Client: The target is a bacterial carboxymuconolactone decarboxylase.

Target sequence: MSRYENYSGRIVPRSAPFPDDIQQALDAIMRGNPPLVLFTTLARDPRLFFKFFAAGLLDRGNLTIRQREIVIDRITAQCGAEYEWGVHVATFAEAARLSGEQIRSLTSGTPDDTCWTDSERLLIRLCDSLHADCDVPEQLWDQLATTFTPEAILELLMLAGNYRTVSYLVRSLRLPTEPGAASFADYSGDTAGCTA

Starting nanobody, numbered sequentially: QVQLVESGGGLVQAGGSLRLSCAASRRTSSLNTVAWFRQAPGKEREFVAKILTYDGVTTYGDSVKGRFTISRDKGKNTVYLQMDSLKPEDTAVYYCAAFDYRESFGFIVSTTYWGQGTQVTVSS

Folding the sequences together gives this model.
């Protein structure tokens, strides 16, 4: 049952049958749909699989879906992690109320683009600072501390770090993108229509 | 749960045009992406074009860029592929696909729907 014979990634994902605990988790969640390749790759080691998902931050917490997706989409785009960026845009852009202009801005733009509120610009600056320096300078910290609760700031930092980890996985393992997910090309020159 | 029906295929001379249609059932409300793929005999299925339903963004495969146009009726569940300047290399079965990405219990889940395909033959 190994249907990965022409698989382009560096580590061949695990094929069914999965260990019982992984199979139960996949059955409850995927409801008969094939799991994403990231999941079947991690399924090679049950300990890593469950630790990865236990650390997930897509549950209800201190951030709105919009705030969360701004961070995720910015970090994954900065890391060139089209695989993860693409499934997130496809899954959450509507729920996060992110316009095509805003998605393009997260992918290749700057926090100074005119499509953002002041607090949203802080999130993008946070991502940029973490990407460049793995740190937050004093002036940006003061702005964040004025705008967000301590618990939200903790979650923002953890979220950015988690999706950098995901970016390492999807990039270094050369995961092929998932069918029908968004691609960077969707939001580059093709969307440069520059209409409001 | 979603049915996709392609139409508009046929035989056409090189340089000609065809318009394919993909009609989704009335119950589809959460399709994130609709796409066209094609498969020539002895070859792997090839991406042709896609449209993101949320904001209408379109993307094309390199071999068809500039010649094919994907579009969607606003407020309807029908997607079109306008194929101009057809070449014999465009001969294939063309498939409509729809992709539904959603979140379930902290996981991203995808359901893929395929049509049965429509034959396009471009004579030289």
């Amino acid at each position: 049952m190994s249907r990965y014979e022409n698989y382009s990634g560096r580590i061949v994902p695990r094929s069914a049958p999965f260990p019982d605990d992984i199979q139960q988790a996949l059955d409850a969640i995927m409801r008969g749909n094939p799991p994403l390749v990231l999941f079947t790759t991690l399924a090679r080691d049950p300990r890593l699989f469950f630790k990865f998902f236990a650390a997930g931050l897509l549950d209800r917490g201190n951030l709105t879906i919009r705030q969360r997706e701004i961070v995720i989409d910015r970090i994954t785009a900065q890391c060139g992690a089209e695989y993860e960026w693409g499934v997130h845009v496809a899954t959450f852009a509507e729920a996060a109320r992110l316009s095509g202009e805003q998605i393009r801005s997260l992918t290749s733009g700057t926090p100074d683009d005119t499509c953002w509120t002041d607090s949203e610009r802080l999130l993008i600056r946070l991502c940029d600072s973490l990407h460049a320096d793995c740190d937050v300078p004093e002036q940006l910290w003061d702005q964040l501390a004025t705008t967000f609760t301590p618990e939200a700031i903790l979650e923002l930092l953890m979220l950015a770090g988690n999706y950098r980890t995901v970016s390492y996985l999807v990039r270094s393992l050369r995961l092929p993108t998932e069918p029908g997910a968004a691609s960077f090309a969707d939001y580059s020159g093709d969307t440069a229509g520059c209409t409001a | 749960q979603v049915q996709l029906v392609e139409s508009g295929g046929g035989l056409v001379q090189a340089g000609g045009s065809l318009r394919l249609s993909c009609a989704a059932s009335r119950r589809t409300s959460s399709l994130n992406t609709v796409a066209w793929f094609r498969q020539a005999p002895g070859k792997e299925r090839e991406f042709v074009a896609k449209i993101l339903t949320y904001d209408g963004v379109t993307t094309y495969g390199d071999s068809v860029k500039g010649r094919f146009t994907i579009s969607r009726d606003k407020g309807k569940n029908t997607v079109y592929l306008q194929m101009d300047s057809l070449k014999p290399e465009d001969t294939a079965v063309y498939y409509c696909a729809a992709f539904d990405y959603r979140e379930s219990f902290g996981f991203i889940v995808s359901t893929t729907y395929w049509g049965q395909g429509t034959q396009v033959t471009v004579s030289s």

Consultant: Every structure here, and every gain, loss or tie in binding, is computed rather than measured.

Client: Is it true that p.Asn32Thr in CDR1 would leave binding unaffected?

Consultant: No, predicted binding rises. Asn32 rests against the target's helical Ala90 and hydrogen-bonds to its backbone. Threonine keeps the packing without the bond, so its compact, branched shape may simply suit the spot better. This mutant becomes the incumbent.

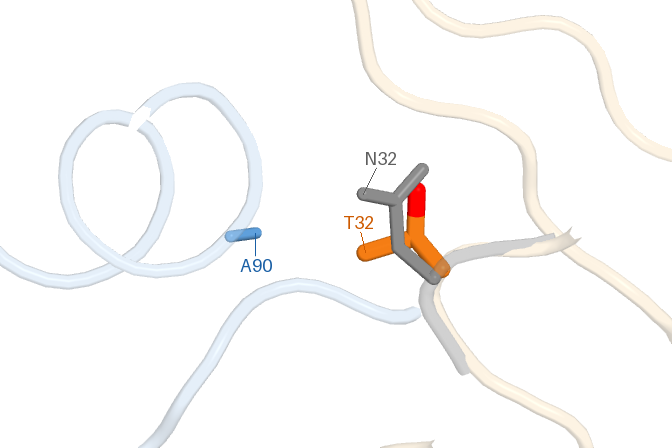
The p.Asn32Thr mutation beside target Ala90, with the old side chain gray, the new one orange and target residues blue. In every panel, a dashed line is a polar contact in that particular model; some don't hold up in repeat predictions, and the text doesn't count them.

Client: Does p.Tyr101Leu in CDR3 gain or lose affinity relative to the incumbent?

Consultant: It loses a great deal of predicted affinity. Tyr101 spans the target's Val87, Ala90 and Thr91 on a helix and Gly180 and Ala181 on a loop, hydrogen-bonding to the backbone of Pro179. Leucine retains only Val87 and Gly180. It probably lacks the reach and flat surface to bridge the two segments.

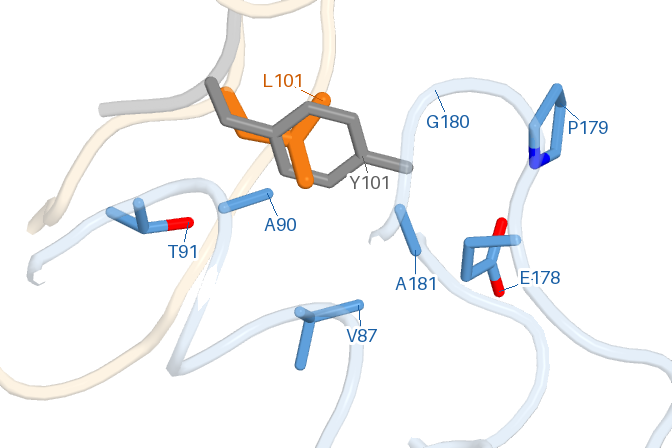
The p.Tyr101Leu mutation with target Val87, Ala90, Thr91 and Pro179 to Ala181.

Client: Tighter or looser binding after p.Ile108Phe in CDR3?

Consultant: Much looser, in the prediction. Ile108 nestles among the target's Leu36, Val87, His88, Thr91 and Phe92. Phenylalanine keeps these and also reaches target Phe39 and Leu58, so lost packing doesn't explain the drop. The ring may be too bulky for a site that isoleucine already fills.

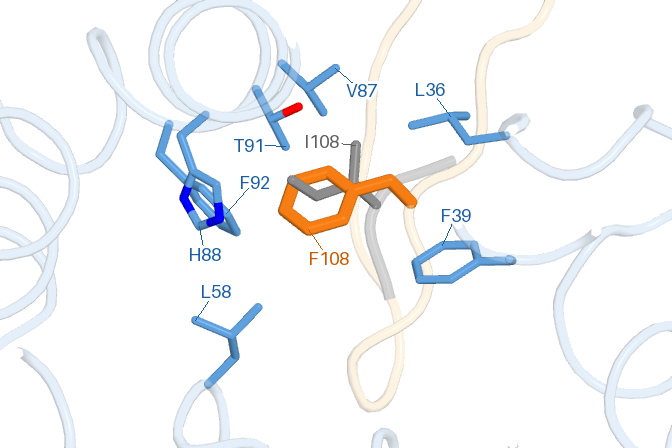
The p.Ile108Phe mutation among target Leu36, Phe39, Leu58, Val87, His88, Thr91 and Phe92.

Client: Identify the impact of p.Phe107Trp in CDR3 on binding strength.

Consultant: Computed binding strength falls sharply. Phe107 lies against the target's hydrophobic Ile29, Phe39 and Phe53. Tryptophan leaves Ile29, adds target Phe52, Gly56 and Val166, and hydrogen-bonds to the Phe53 backbone. Meanwhile, binder Lys50 loses its salt bridge to target Asp186, which suggests that fitting the larger ring disturbs the wider interface.

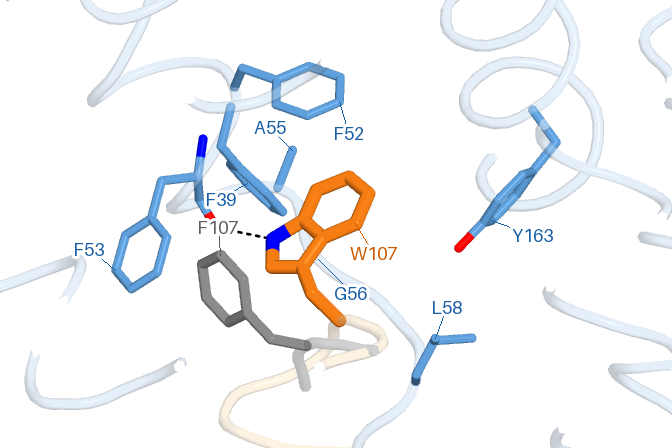
The p.Phe107Trp mutation near target Phe39, Phe52, Phe53 and Gly56.

Client: Can the p.Phe99Ser mutant, in CDR3, out-bind the incumbent?

Consultant: No, it is predicted to fall far short. Phe99 covers the target's Pro179 and Gly180, while serine touches only the glycine. Binder Phe107 also slips off target Phe39. Aromatic rings sit well against proline, and a small polar group is probably a poor substitute.

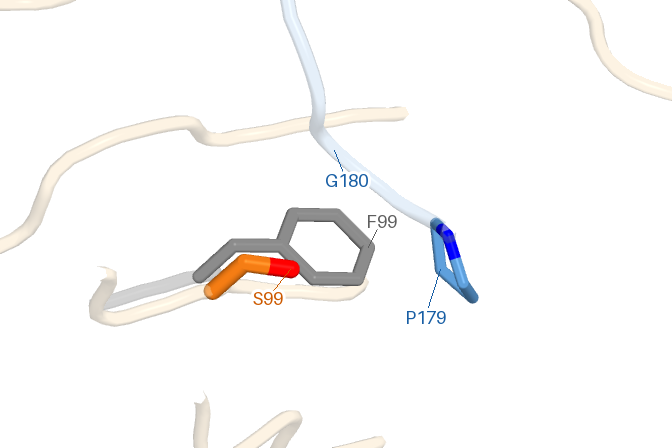
The p.Phe99Ser mutation beside target Pro179 and Gly180.

Client: Say whether p.Ser104Gly in CDR3 raises binding.

Consultant: It doesn't; it lowers predicted binding substantially. Both residues merely graze target Ile29, so the local contacts offer no explanation. Farther away, binder Lys50 and Leu52 lose their contacts with target Asp186, and binder Asp55 stops packing against target Tyr187. Glycine's flexibility may let CDR3 settle differently and shift the nanobody.

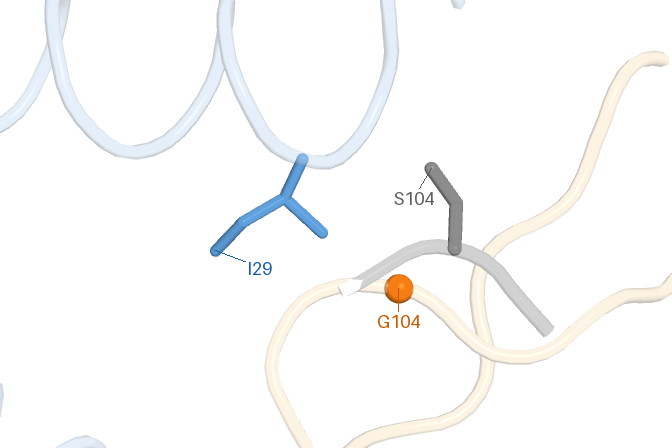
The p.Ser104Gly mutation near target Ile29.

Client: Is it true that p.Tyr101Ala would leave binding unaffected?

Consultant: No, expected binding drops steeply. The tyrosine ties the target's helix around Ala90 to its loop around Gly180, a gap that a methyl group can hardly span. This mutant has no reliable modelled placement, so its contacts are unknown. Together with the leucine result, it suggests that this position needs tyrosine's ring, its hydrogen bond or both.

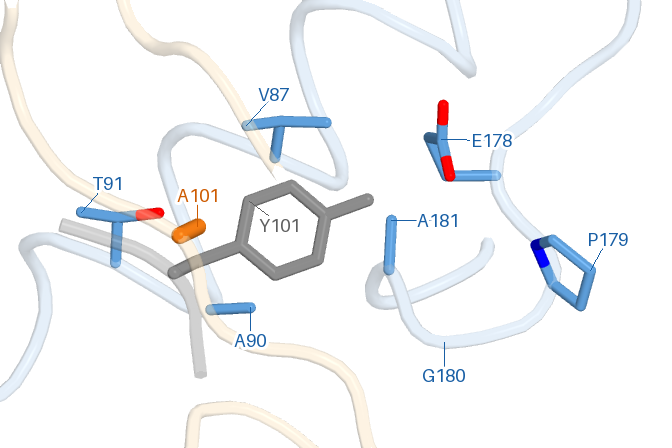
The p.Tyr101Ala mutation site with target Val87, Ala90, Thr91 and Glu178 to Ala181.

Client: Tell me whether p.Arg102Tyr in CDR3 loses or gains affinity against the incumbent.

Consultant: It loses predicted affinity by a wide margin. Arg102 only brushes the target's Asn33 and Thr91, and tyrosine does likewise while skimming Met30. Binder Tyr101 gains backbone hydrogen bonds to target Gly180 and Ala181, but the salt bridge from binder Lys50 to target Asp186 disappears, along with nearby packing. The harm seems indirect, perhaps through the shape of CDR3.

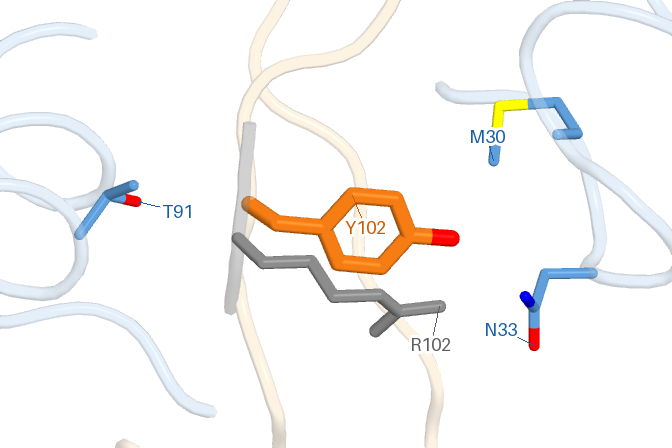
The p.Arg102Tyr mutation near target Met30, Asn33 and Thr91.

Client: Is binding tighter or looser with p.Asp55Tyr in CDR2?

Consultant: Looser, as modelled. Asp55 touches and hydrogen-bonds to the target's Tyr187. The new tyrosine instead lies against target Ser99 and Ile103 and bonds to the backbone of target Leu98, while binder Tyr54 loses its packing on that leucine. The new contacts may come at the neighbor's expense.

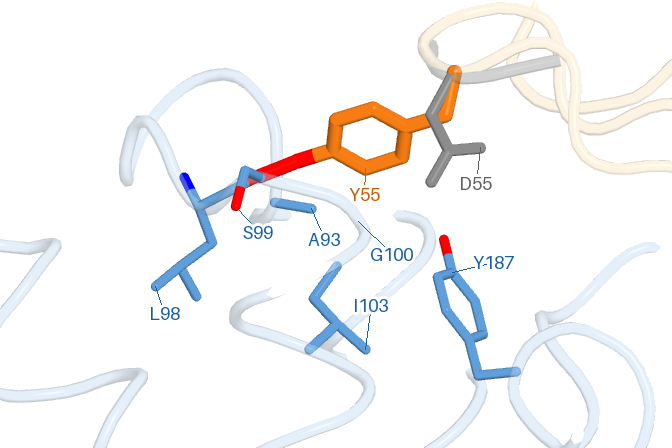
The p.Asp55Tyr mutation with target Leu98, Ser99, Ile103 and Tyr187.

Client: What is the impact of p.Asp55Arg on binding strength?

Consultant: Predicted binding strength decreases. Arginine gives up aspartate's contacts with target Tyr187 and rests against target Ser99. Again, binder Tyr54 no longer packs against target Leu98. Bulk could be the shared problem, as could the loss of negative charge.

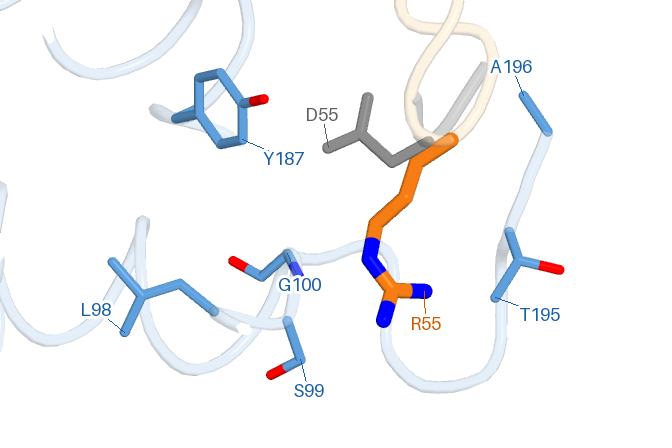
The p.Asp55Arg mutation with target Leu98, Ser99, Gly100 and Tyr187.

Client: Can p.Asp55Glu out-bind the incumbent?

Consultant: No, the prediction is about a tie, so the incumbent stays. Glutamate also gives up target Tyr187 and only skims target Ser99 and Gly100, so that hydrogen bond looks dispensable. Unlike tyrosine and arginine, it keeps the negative charge and spares the packing of binder Tyr54. Either could explain why it is tolerated.

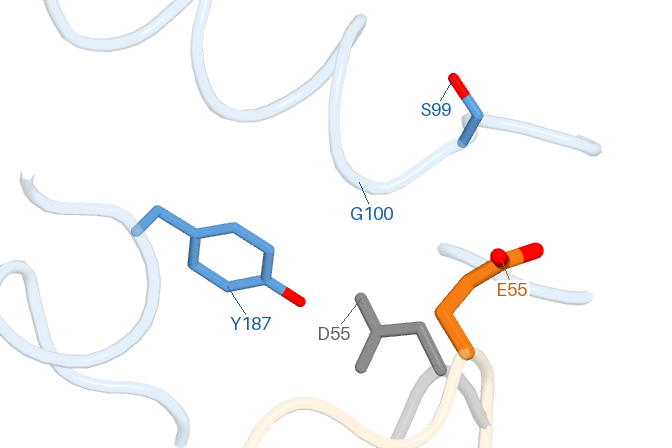
The p.Asp55Glu mutation near target Ser99, Gly100 and Tyr187.

Client: Does p.Thr33Tyr in CDR1 raise binding?

Consultant: It doesn't; computed binding is far weaker. Thr33 sits against target Gly180 and hydrogen-bonds to its backbone. The mutant yields no trustworthy arrangement to inspect, but glycine allows a very close approach, and there is probably no room for a tyrosine ring.

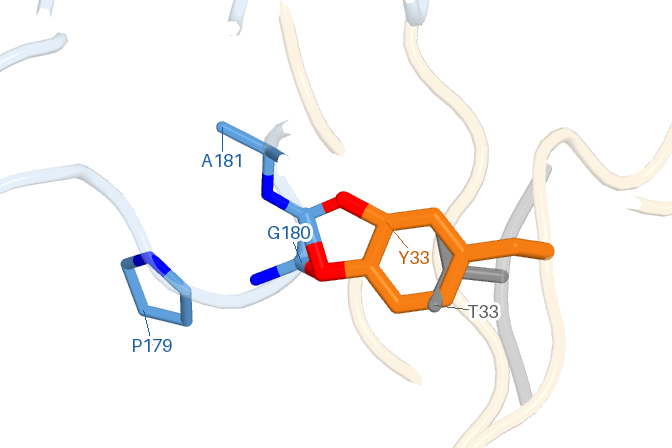
The p.Thr33Tyr mutation site beside target Pro179, Gly180 and Ala181.

Client: Would p.Lys50Arg in CDR2 leave binding unaffected?

Consultant: No, binding is predicted to drop. Lys50 forms a salt bridge with target Asp186 and hydrogen-bonds to target Ser183 and the backbone of target Ala181. Arginine keeps the bridge and the serine bond but misses Ala181. Charge alone seems insufficient, and lysine's compact tip may fit this loop better than a broad guanidinium group.

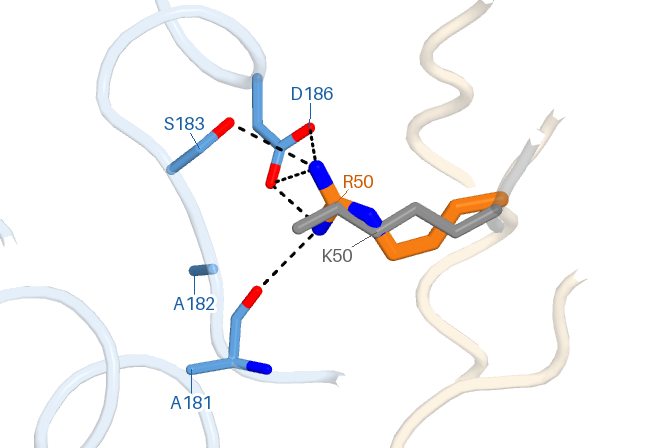
The p.Lys50Arg mutation with target Ala181, Ser183 and Asp186.

Client: Relative to the incumbent, does p.Ser110Leu in CDR3 lose or gain affinity?

Consultant: It gains predicted affinity. Ser110 hardly reaches target Asn33, whereas leucine packs against target Pro179, plausibly burying more of that nonpolar ring. Binder Phe107 picks up target Met30, binder Val109 trades target Ile29 for Asn33, and binder Lys50 drops its bond to target Ser183. This mutant, which also carries p.Asn32Thr, becomes the incumbent.

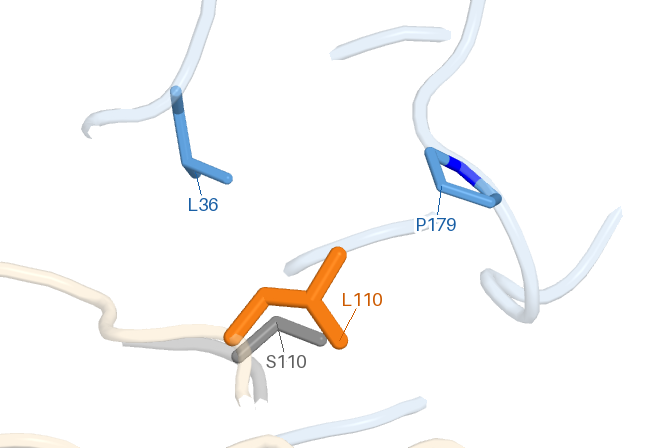
The p.Ser110Leu mutation with target Leu36 and Pro179.

Client: Tighter or looser after p.Phe99Val?

Consultant: Far looser, by the prediction. Valine replaces the ring that covers target Pro179 and Gly180, and the resulting complex is too uncertain to describe. Since polar serine and hydrophobic valine both fare badly, the position likely needs phenylalanine's size or flat face.

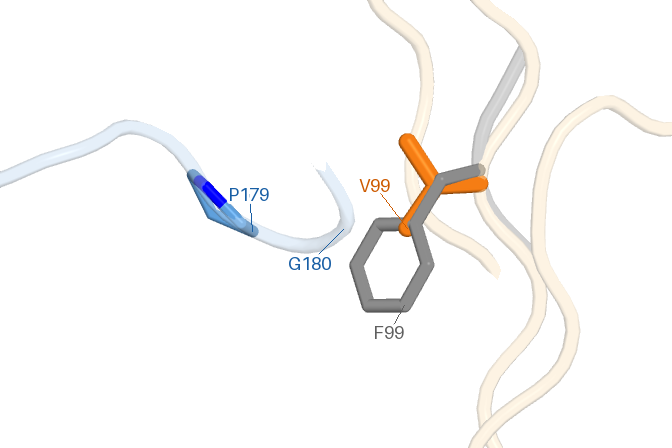
The p.Phe99Val mutation site beside target Pro179 and Gly180.

Client: Identify the effect of p.Glu103Leu in CDR3 on binding strength.

Consultant: Predicted strength is essentially unaffected, and the incumbent stands. Glu103 leans on target Phe92, and leucine does too while adding target Leu58. The glutamate's charge appears unnecessary, yet the extra hydrophobic contact brings no clear benefit.

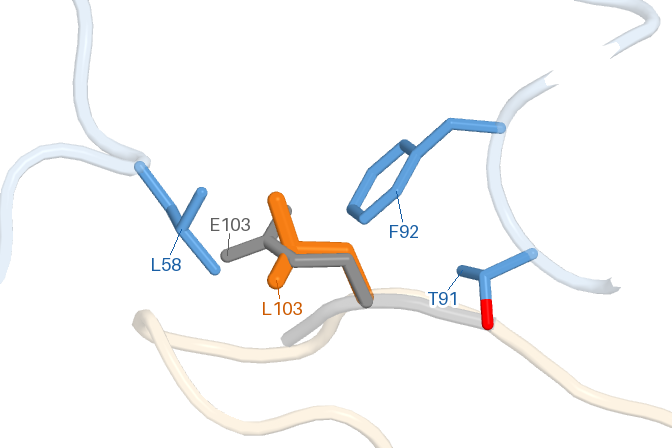
The p.Glu103Leu mutation with target Leu58, Thr91 and Phe92.

Client: Can the p.Phe107Val mutant out-bind the incumbent?

Consultant: No, it roughly ties in the prediction and isn't kept. Phe107 now touches the target's Ile29, Met30, Phe39, Phe49 and Phe53. Valine lets go of Met30 and Phe49 but holds the rest. Set beside tryptophan, this suggests that the hydrophobic patch accepts a smaller side chain much more readily than a larger one.

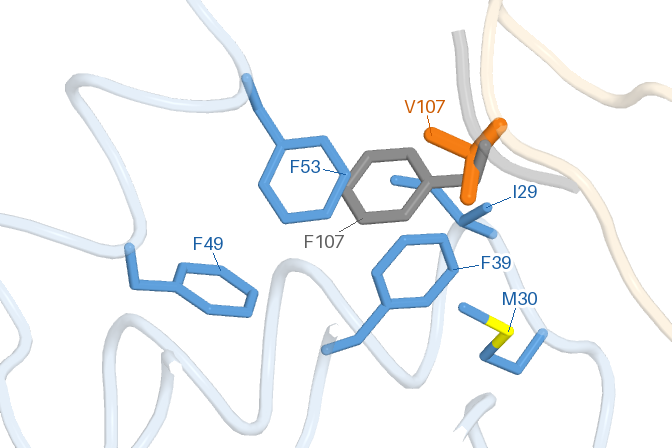
The p.Phe107Val mutation among target Ile29, Met30, Phe39, Phe49 and Phe53.

Client: Which design is best overall?

Consultant: The one carrying p.Asn32Thr and p.Ser110Leu. It is predicted to bind far better than the starting nanobody, with a confidently modelled interface.

Its sequence: QVQLVESGGGLVQAGGSLRLSCAASRRTSSLTTVAWFRQAPGKEREFVAKILTYDGVTTYGDSVKGRFTISRDKGKNTVYLQMDSLKPEDTAVYYCAAFDYRESFGFIVLTTYWGQGTQVTVSS

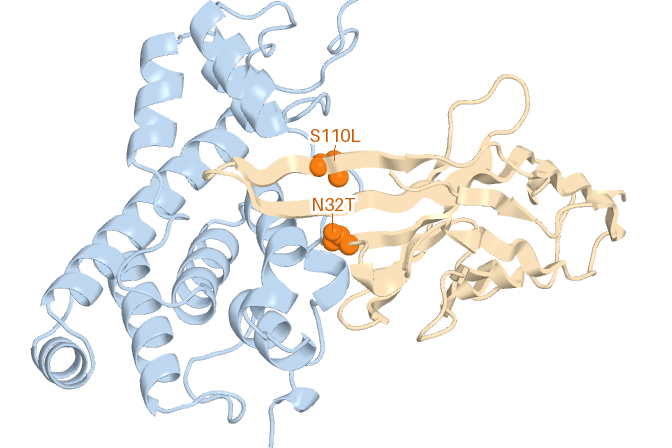
The final complex, with the target pale blue, the binder pale orange and the side chains from p.Asn32Thr and p.Ser110Leu as orange spheres.

Client: What does this target want from a binder?

Consultant: The predictions favor a close fit around the target's loop from Pro179 to Ala181. On the binder, that means aromatic Phe99 and Tyr101, small Thr33, nonpolar Leu110 against the proline, and Lys50 reaching both the loop backbone and target Asp186. Against the target's helices, they favor threonine at binder position 32, isoleucine at 108 and a hydrophobic residue no larger than phenylalanine at 107. Binder position 55 does best with either acidic residue, and 103 accepts glutamate or leucine.

They argue against shrinking binder positions 99 or 101, putting larger side chains at 33, 107 or 108, and placing arginine at 50 or a bulky, non-acidic residue at 55. They also favor keeping binder Arg102 and Ser104, which scarcely touch the target but may help CDR3 hold the shape that the rest of the interface depends on.